An arginine on a strand of the target, a bacterial BrnT family toxin, was met by both chains of the starting antibody Fv, a phenylalanine reaching it from the heavy chain (HC) and a glutamate from the light chain (LC).

Target sequence: MYKLKFEWDERKARVNEQKHGVSFTEAETVFYDENARLLYDAEHSSEEDRYIMLGMSDSLLLLVVCHVYKEDEETIRIFSARRANKREQQQYKSFLL

Starting design: VH: EVQLVQSGAEVKKPGESLKISCKGSGYNFAEHSIAWVRQMPGKGLEWMGMIKPGKSNTRYSPSFQGQVTISADKSITTAYLQWSSLKASDTAMYYCARKEPTFFSAELYWGQGTLVTVSS VL: DIVMTQTPLSSPVTLGQPASISCRSSQSRSKPPFKMEVSWLQQRPGQPPRLLIYKVSNRASGVPDRFSGSGAGTDFTLKISRVEAEDVGVYYCMQDLFRPFTFGGGTKVEIK

Predicted complex (target, then binder):
Amino acid sequence: MYKLKFEWDERKARVNEQKHGVSFTEAETVFYDENARLLYDAEHSSEEDRYIMLGMSDSLLLLVVCHVYKEDEETIRIFSARRANKREQQQYKSFLL
Amino acid sequence: EVQLVQSGAEVKKPGESLKISCKGSGYNFAEHSIAWVRQMPGKGLEWMGMIKPGKSNTRYSPSFQGQVTISADKSITTAYLQWSSLKASDTAMYYCARKEPTFFSAELYWGQGTLVTVSS
Amino acid sequence: DIVMTQTPLSSPVTLGQPASISCRSSQSRSKPPFKMEVSWLQQRPGQPPRLLIYKVSNRASGVPDRFSGSGAGTDFTLKISRVEAEDVGVYYCMQDLFRPFTFGGGTKVEIK
Repeated sequence: MYKLKFEWDERKARVNEQKHGVSFTEAETVFYDENARLLYDAEHSSEEDRYIMLGMSDSLLLLVVCHVYKEDEETIRIFSARRANKREQQQYKSFLL
Repeated sequence: EVQLVQSGAEVKKPGESLKISCKGSGYNFAEHSIAWVRQMPGKGLEWMGMIKPGKSNTRYSPSFQGQVTISADKSITTAYLQWSSLKASDTAMYYCARKEPTFFSAELYWGQGTLVTVSS
Repeated sequence: DIVMTQTPLSSPVTLGQPASISCRSSQSRSKPPFKMEVSWLQQRPGQPPRLLIYKVSNRASGVPDRFSGSGAGTDFTLKISRVEAEDVGVYYCMQDLFRPFTFGGGTKVEIK
């Protein structure tokens, strides 16, 4: 059983929760969804490789979680999280087939 | 319609420089990454690196870091792959490619390829 | 680097018979957690590659339904239910999730 390490800027977490209604604590639970899909974010990757996770939280919310992997490759830094829109929900369902 | 049109075939000698091009059309060139892929004669495909032209952000495969330069000129919607000093082992087909990596679909557009032959 | 291992290297097939191509990805130790997703490319003789299958099992636009992809974990398969003459070429699996992006070594499908 692996245990992931998460970090974030607390001010960004508060702003994100006010804006999107999603805490980063809930967002981290998406990383344990066996059906989650990871996307390399080539468009926003510059100095560091950025990724997007589409997955189900412990509260059964489908979320889009923007993150990076730290240099130890076991720590995940979350910098935004929001609820999936209708098209993203349809995409998630298609992965389950 | 998205199109990637590459420059023509090149015959070169070892030690010469070379810059080949990939002109993109039918999309916002500056906002999408273009990759370069090598295919040596009779061999498979190798990802060399990529660039996002709007920010000139270039990323290389470790195998190609320091061996080639990837660049772009957004004013003429063109990406480049260049060598300062060619080797015979650089003989290959070179493709540019643009991937649309989204959750909704994966569009993958390829240039027609540029054959580079390096021989004495 | 994620190594993509394809088998067989060559698949001679009688017209109208099925072909099956396997691809296995190595496990990345540096980017947890992940679920590997592969794409399949077709390269007809003298042509650039084209996308056949993305995200394991989805056919790209214009790809006939005789092509199908499947797999989970690190093991993936491309199947052609009935091989036609136009299917001759080299097939590659590909991952573009973790840099450097990598391809399988290719499988040549040919008519015997």

Numbering ran sequentially along each chain rather than by an antibody scheme, and residues without an HC or LC label belonged to the target. All structures were predicted, and every effect rested on a computed assessment of the interface, not on measurement. Around the arginine, R37, the HC CDR3 loop covered L39, I52 and L54, HC CDR2 faced E43 and S46, and the LC loops extended from Y40 to Y69.

The first variant, HC S33R + LC S57D, replaced an HC serine that grazed A42 and E43 and an LC serine with no lasting contact. Carrying these mutations, the binder was predicted to be impaired relative to the starting design, which remained the current lead. No reliable pose emerged to explain the loss.

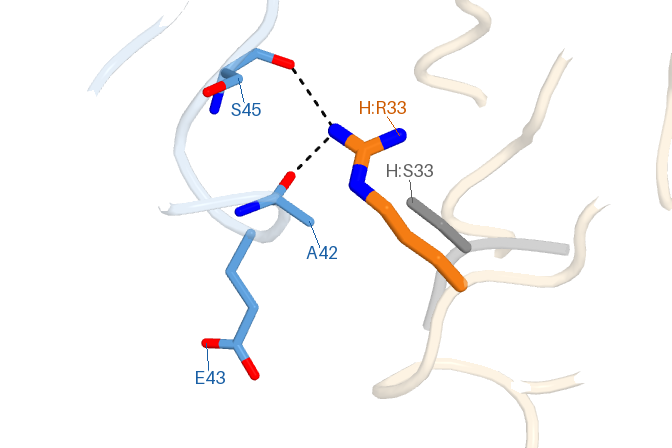
HC S33R is shown with the old side chain in gray, the new one in orange, and target A42, E43 and S45 in blue. Here and below, any dashes link polar atoms that lie close in one sampled model; the discussion ignores those that don't recur across predictions.

HC F103I + LC R99M altered a phenylalanine lying against R37, L39, I52, L54 and Q91, and an arginine that touched Y40 and formed a salt bridge with D49. When the pair was modeled, the complex was essentially unaffected, and neither mutation was kept. The isoleucine retained L39, I52 and L54 and reached V64 and E88, while the methionine lay along Y40 and D49. Hydrophobic packing apparently sufficed in this combination.

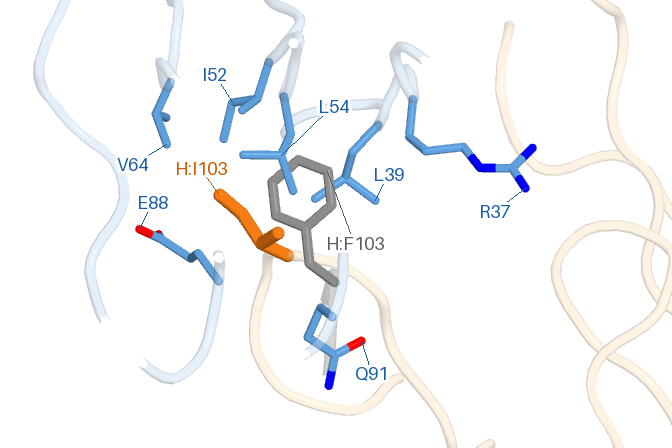
HC F103I is shown among target R37, L39, I52, L54 and V64.

In HC N57L + LC K31R + LC E37Q, the asparagine had touched S46, the lysine had rested on Y51 and Y69, and the glutamate had paired with R37. The model suggested that these mutations left affinity lower than before, and it could not place the binder with confidence. Removing the charge opposite R37 was one possible cause.

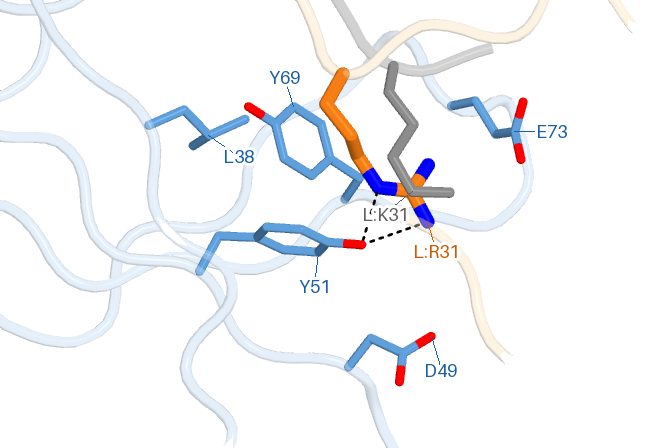
LC K31R is shown with target L38, Y51, Y69 and E73.

HC H32F + LC L97R changed a histidine that brushed E43 and a leucine packed against L38 and L39. Next to the current lead, this variant was predicted to bind worse. Its pose was uncertain, although a charged group would plausibly fit poorly against two leucines.

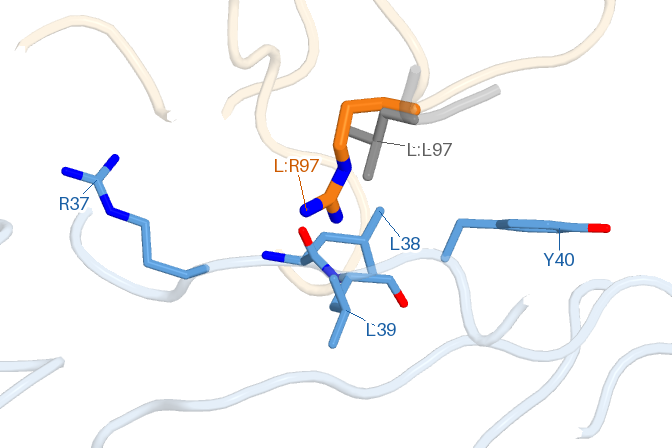
LC L97R, laid onto the earlier design's pose, is shown with target R37, L38, L39 and Y40.

HC P101E + LC P33N removed two prolines, the first just within reach of L39 and the second resting on Y2. With both mutations, the binder was greatly improved in predicted binding and became the current lead. The pose shifted, with the glutamate against L39 and the asparagine hydrogen-bonded to Y69. HC F103 gained M53 and a backbone hydrogen bond to R37, and HC F104 moved from R87 and E88 to R37. Since proline restricts the backbone, the loops may have been freed to settle, but neither mutation could be credited alone.

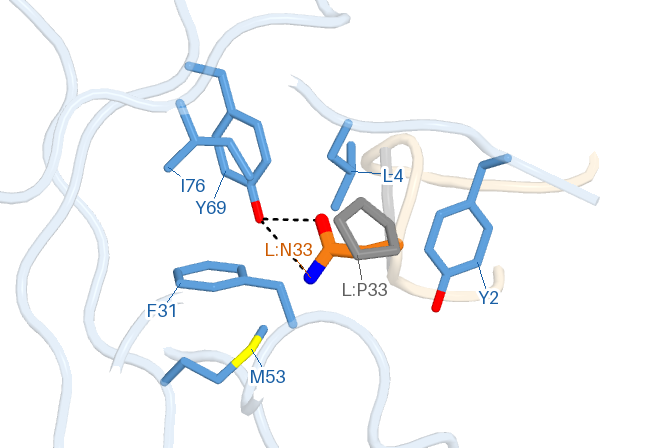
LC P33N is shown with target Y2, L4, F31 and Y69.

HC F103V + LC F34Q replaced two aromatic rings, the first packed among R37, L39, I52, M53 and L54 and the second against R37 and L38. The modeled complex was strongly destabilized. No dependable pose was found, but a short valine and a polar glutamine probably covered this largely nonpolar surface poorly.

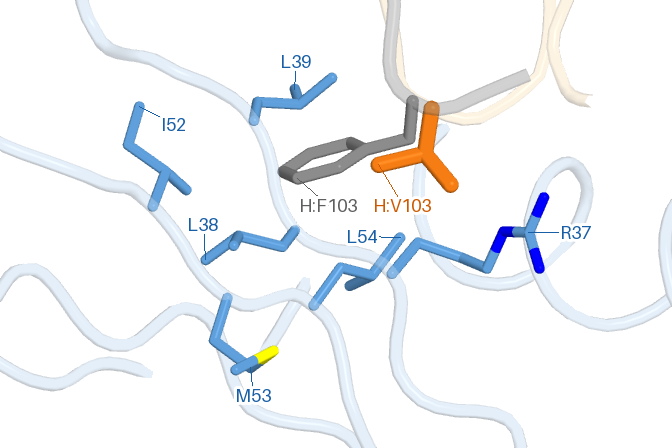
HC F103V is shown with target R37, L39, I52, M53 and L54.

In LC S30I + LC K35Y + LC R99F, only the arginine had held steady contacts, packing against and hydrogen-bonding to Y40 and pairing with D49. The model placed affinity higher than before, and all three mutations were carried forward. The phenylalanine lay against Y40 and D49, the tyrosine skimmed Y2, and the isoleucine found no partner. Elsewhere, HC S33 and HC M50 engaged A42, while LC N33 left Y69. Aromatic packing on Y40 may have compensated for the salt bridge, though the source of the gain was not isolated.

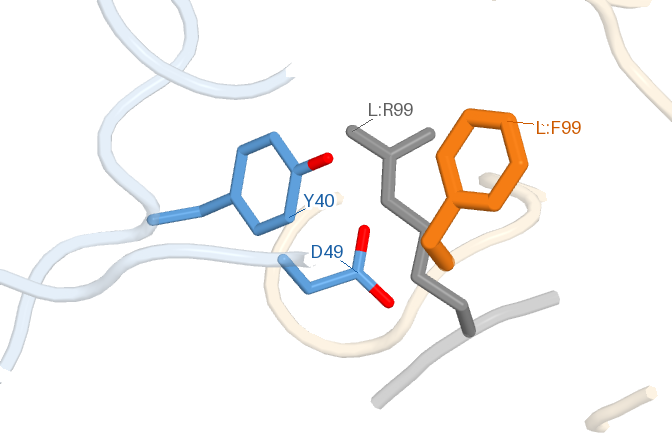
LC R99F is shown beside target Y40 and D49.

HC T102G + LC P32S + LC F101I changed a threonine that grazed L39 and Q91, a proline set against Y2, L4 and Y69, and a phenylalanine on Y40. Compared with the current lead, the variant was expected to bind less well. The glycine still brushed L39, but neither new LC side chain held a contact, so lost packing at either site could have been responsible.

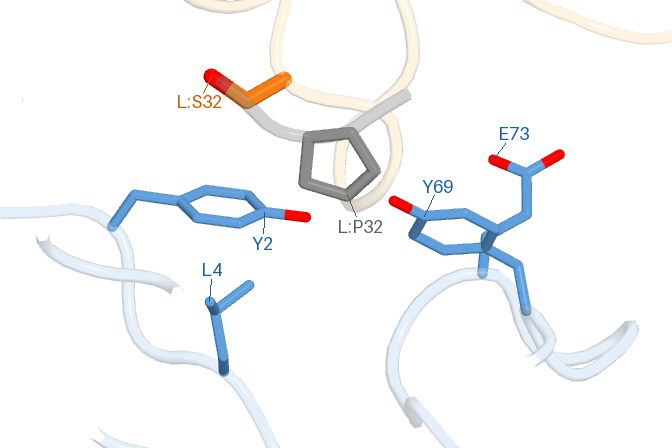
LC P32S is shown with target Y2, L4, Y69 and E73.

HC F104T + LC F99R exchanged one ring that spanned R37, L54, Q91, Y92 and F95 and another that lay on Y40 and D49. Carrying this pair, the binder was severely impaired in predicted binding. The arginine recovered its salt bridge with D49, but the threonine touched only R87, E88 and Q91, and HC F103 lost its backbone bond to R37. Threonine was probably too small to bridge the target's strands and helix.

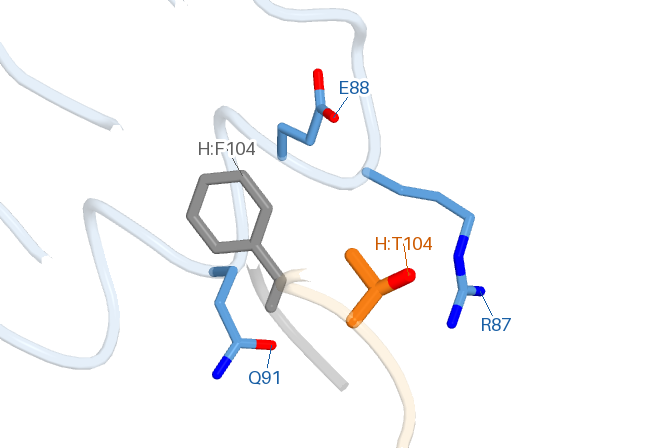
HC F104T, with the old binder laid onto the new pose, is shown near target R87, E88 and Q91.

HC K52Y + LC P32S + LC F99R replaced a lysine lying on E43, the proline against Y2, L4 and Y69, and the ring on Y40 and D49. When these were modeled, the complex was about as stable as before, and the current lead stood. In a shifted pose, the tyrosine covered A42 and E43, the serine had no steady partner, and the arginine kept Y40 and D49 while its backbone bonded to Y51. Unless the tyrosine masked their cost, both LC mutations were tolerable, which pointed toward LC F101I and HC F104T in the two preceding losses.

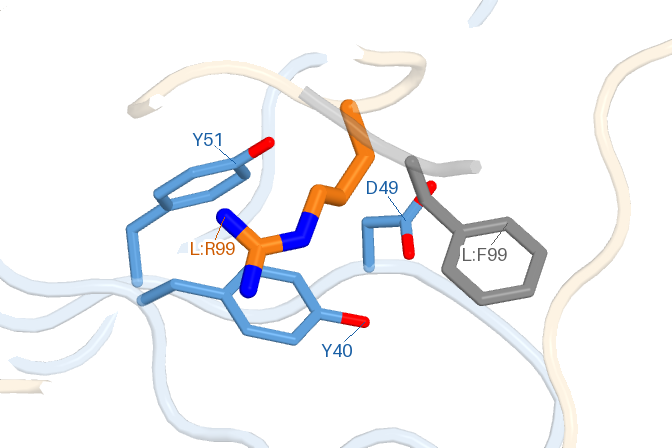
LC F99R is shown with target Y40, D49 and Y51.

HC K52Y + LC N33P again changed the lysine on E43, together with an asparagine that by then touched M1 and Y2. The model suggested that affinity stayed roughly where it was, and neither mutation was adopted. The tyrosine again covered A42 and E43, and the proline found L38 and M53, perhaps trading one modest patch for another. Proline at this position was thus not necessarily a liability.

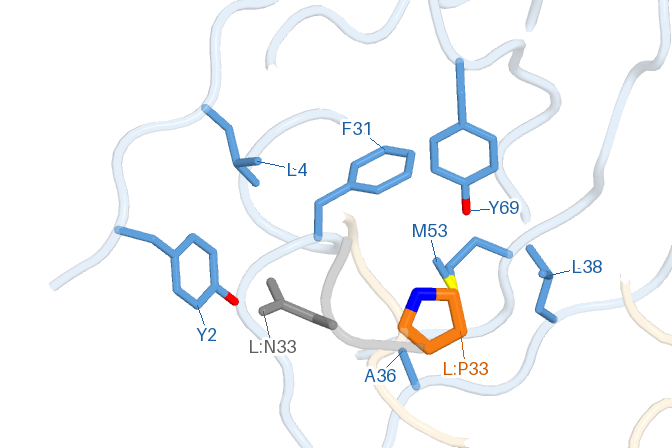
LC N33P is shown with target Y2, L38, M53 and Y69.

HC F103E + LC K31Y + LC P32I altered the ring seated among R37, L39, I52, M53, L54 and V64, a lysine that touched L38, Y51 and Y69 and paired with E73, and the proline on Y2, L4 and Y69. Next to the current lead, this variant was predicted to bind far worse. The pose moved and the glutamate made no stable contact, whereas the tyrosine hydrogen-bonded to H67 and the isoleucine kept Y2 and L4. The cost of burying a carboxylate in a hydrophobic patch was the likeliest explanation.

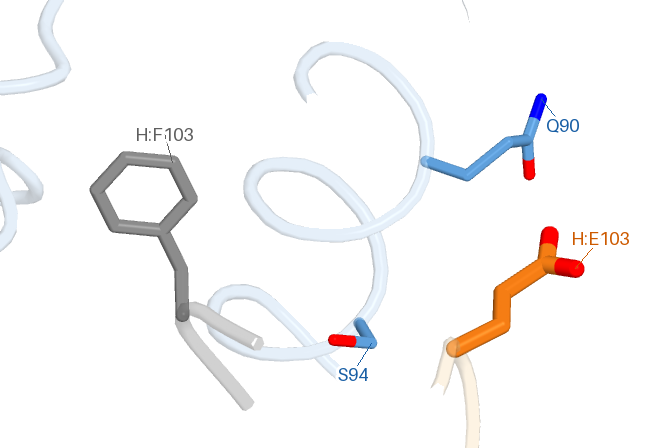
HC F103E, with the old binder laid onto the new pose, is shown near target Q90 and S94.

HC F103W + LC F101L enlarged the ring in that same patch and replaced a phenylalanine on Y40. With these mutations, the binder was impaired in computed binding. The tryptophan retained the old contacts, added L38 and E88, and hydrogen-bonded to the backbone of R37 and I52. However, both the leucine and HC M50 lost touch with Y40. Uncovering Y40 plausibly outweighed the additions, although strain from the larger ring could not be excluded.

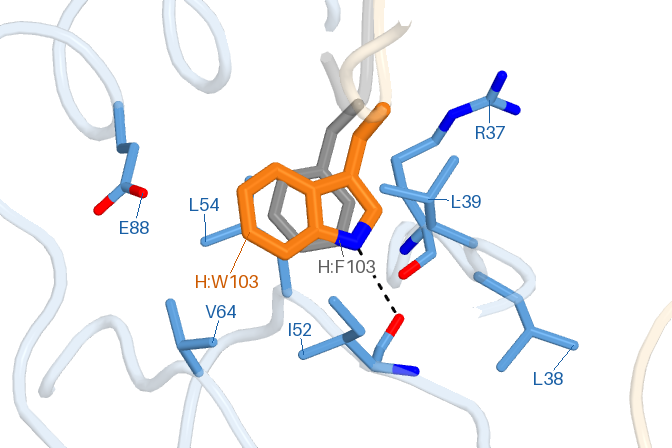
HC F103W is shown with target R37, L39, I52, L54 and E88.

LC K31Y + LC Y35K replaced the lysine that contacted L38, Y51, Y69 and E73 and a tyrosine that only skimmed Y2. When the pair was modeled, the complex was stabilized, and the variant became the current lead. LC Y31 nestled among target F31, L38, M53, H67, Y69 and I76 and hydrogen-bonded to H67, while LC K35 had no steady partner. HC N57 also gained a bond to the A42 backbone. The tyrosine's ring and hydroxyl seemed suited to a nonpolar pocket containing a histidine, though its effect was not separated from that of LC Y35K.

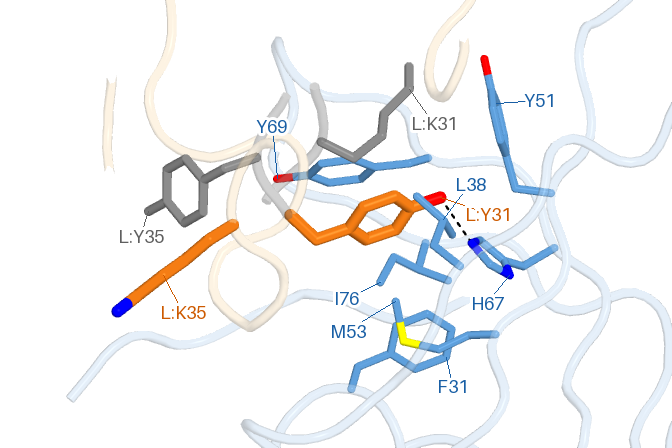
LC K31Y + LC Y35K is shown with target F31, L38, M53, H67, Y69 and I76.

HC N57Y + LC N33P removed two asparagines that hydrogen-bonded to the target backbone, the first at A42 and E43 and the second now at V30, F31 and D33. The model suggested that this left affinity much lower than before. The tyrosine bonded to the S46 backbone instead, and the proline touched only L4. Proline cannot donate a hydrogen bond, which may have mattered more here than earlier, when LC N33 had no such bonds to lose, though the HC mutation could also have contributed.

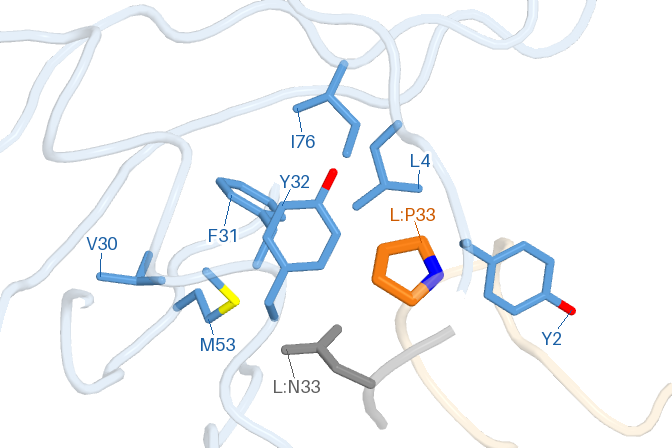
LC N33P is shown with target L4, V30, F31, Y32 and M53.

HC F104Y + LC Y31F added a hydroxyl to the ring spanning R37, L54, Q91, Y92 and F95 and removed one from the tyrosine bonded to H67. Beside the current lead, the variant was predicted to bind far more weakly. HC Y104 kept the same partners, but LC F31 retained only L38 and Y69, and LC F34 came away from R37 and L38. The lost hydroxyl had probably anchored the LC loop, although a penalty for burying the new one remained possible.

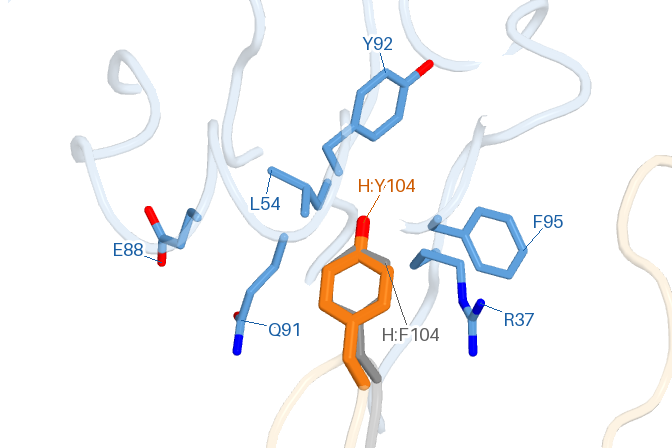
HC F104Y is shown with target R37, L54, Q91, Y92 and F95.

The best design overall carried HC P101E + LC S30I + LC K31Y + LC N33 in place of proline + LC R99F. It had a confidently modeled interface and was predicted to bind far better than the starting design.

Final design: VH: EVQLVQSGAEVKKPGESLKISCKGSGYNFAEHSIAWVRQMPGKGLEWMGMIKPGKSNTRYSPSFQGQVTISADKSITTAYLQWSSLKASDTAMYYCARKEETFFSAELYWGQGTLVTVSS VL: DIVMTQTPLSSPVTLGQPASISCRSSQSRIYPNFKMEVSWLQQRPGQPPRLLIYKVSNRASGVPDRFSGSGAGTDFTLKISRVEAEDVGVYYCMQDLFFPFTFGGGTKVEIK

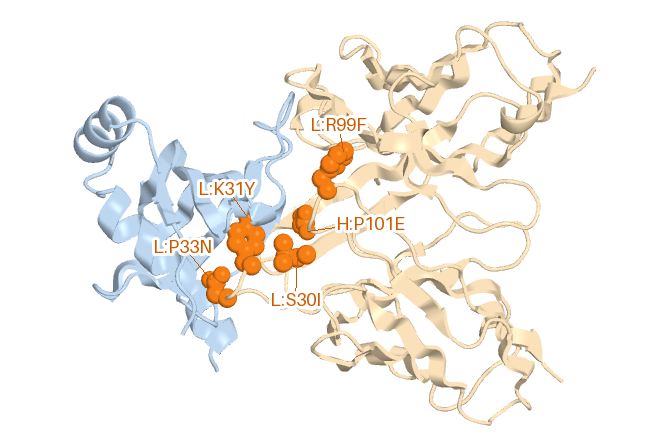
The whole final complex is shown with the target in pale blue, the binder in pale orange, and side chains that differ from the start as orange spheres.

Taken together, the predictions favored an aromatic core bordered by polar contacts, although no mutation was tested alone. HC position 103 called for a sizable hydrophobic side chain against L39, I52 and L54: the isoleucine variant held level, whereas those with valine or glutamate fell sharply. Phenylalanine was favored at HC 104, between R37 and the helix bearing Y92 and F95, and at LC 101, against Y40. LC 99 was more permissive. In LC CDR1, the preferred arrangement was a tyrosine at 31, filling the pocket and bonding to H67, with an asparagine at 33 holding the target backbone. Around this core, HC N57 bonded to the backbone of A42 and E43, and salt bridges joined LC E37 to R37, LC R29 to E34, HC K52 and HC K55 to E43, and HC R59 to D49. The predictions disfavored variants that put charge against the hydrophobic strands, shrank HC F104 or LC F101, stripped the hydroxyl from LC Y31, or gave up both backbone-binding asparagines.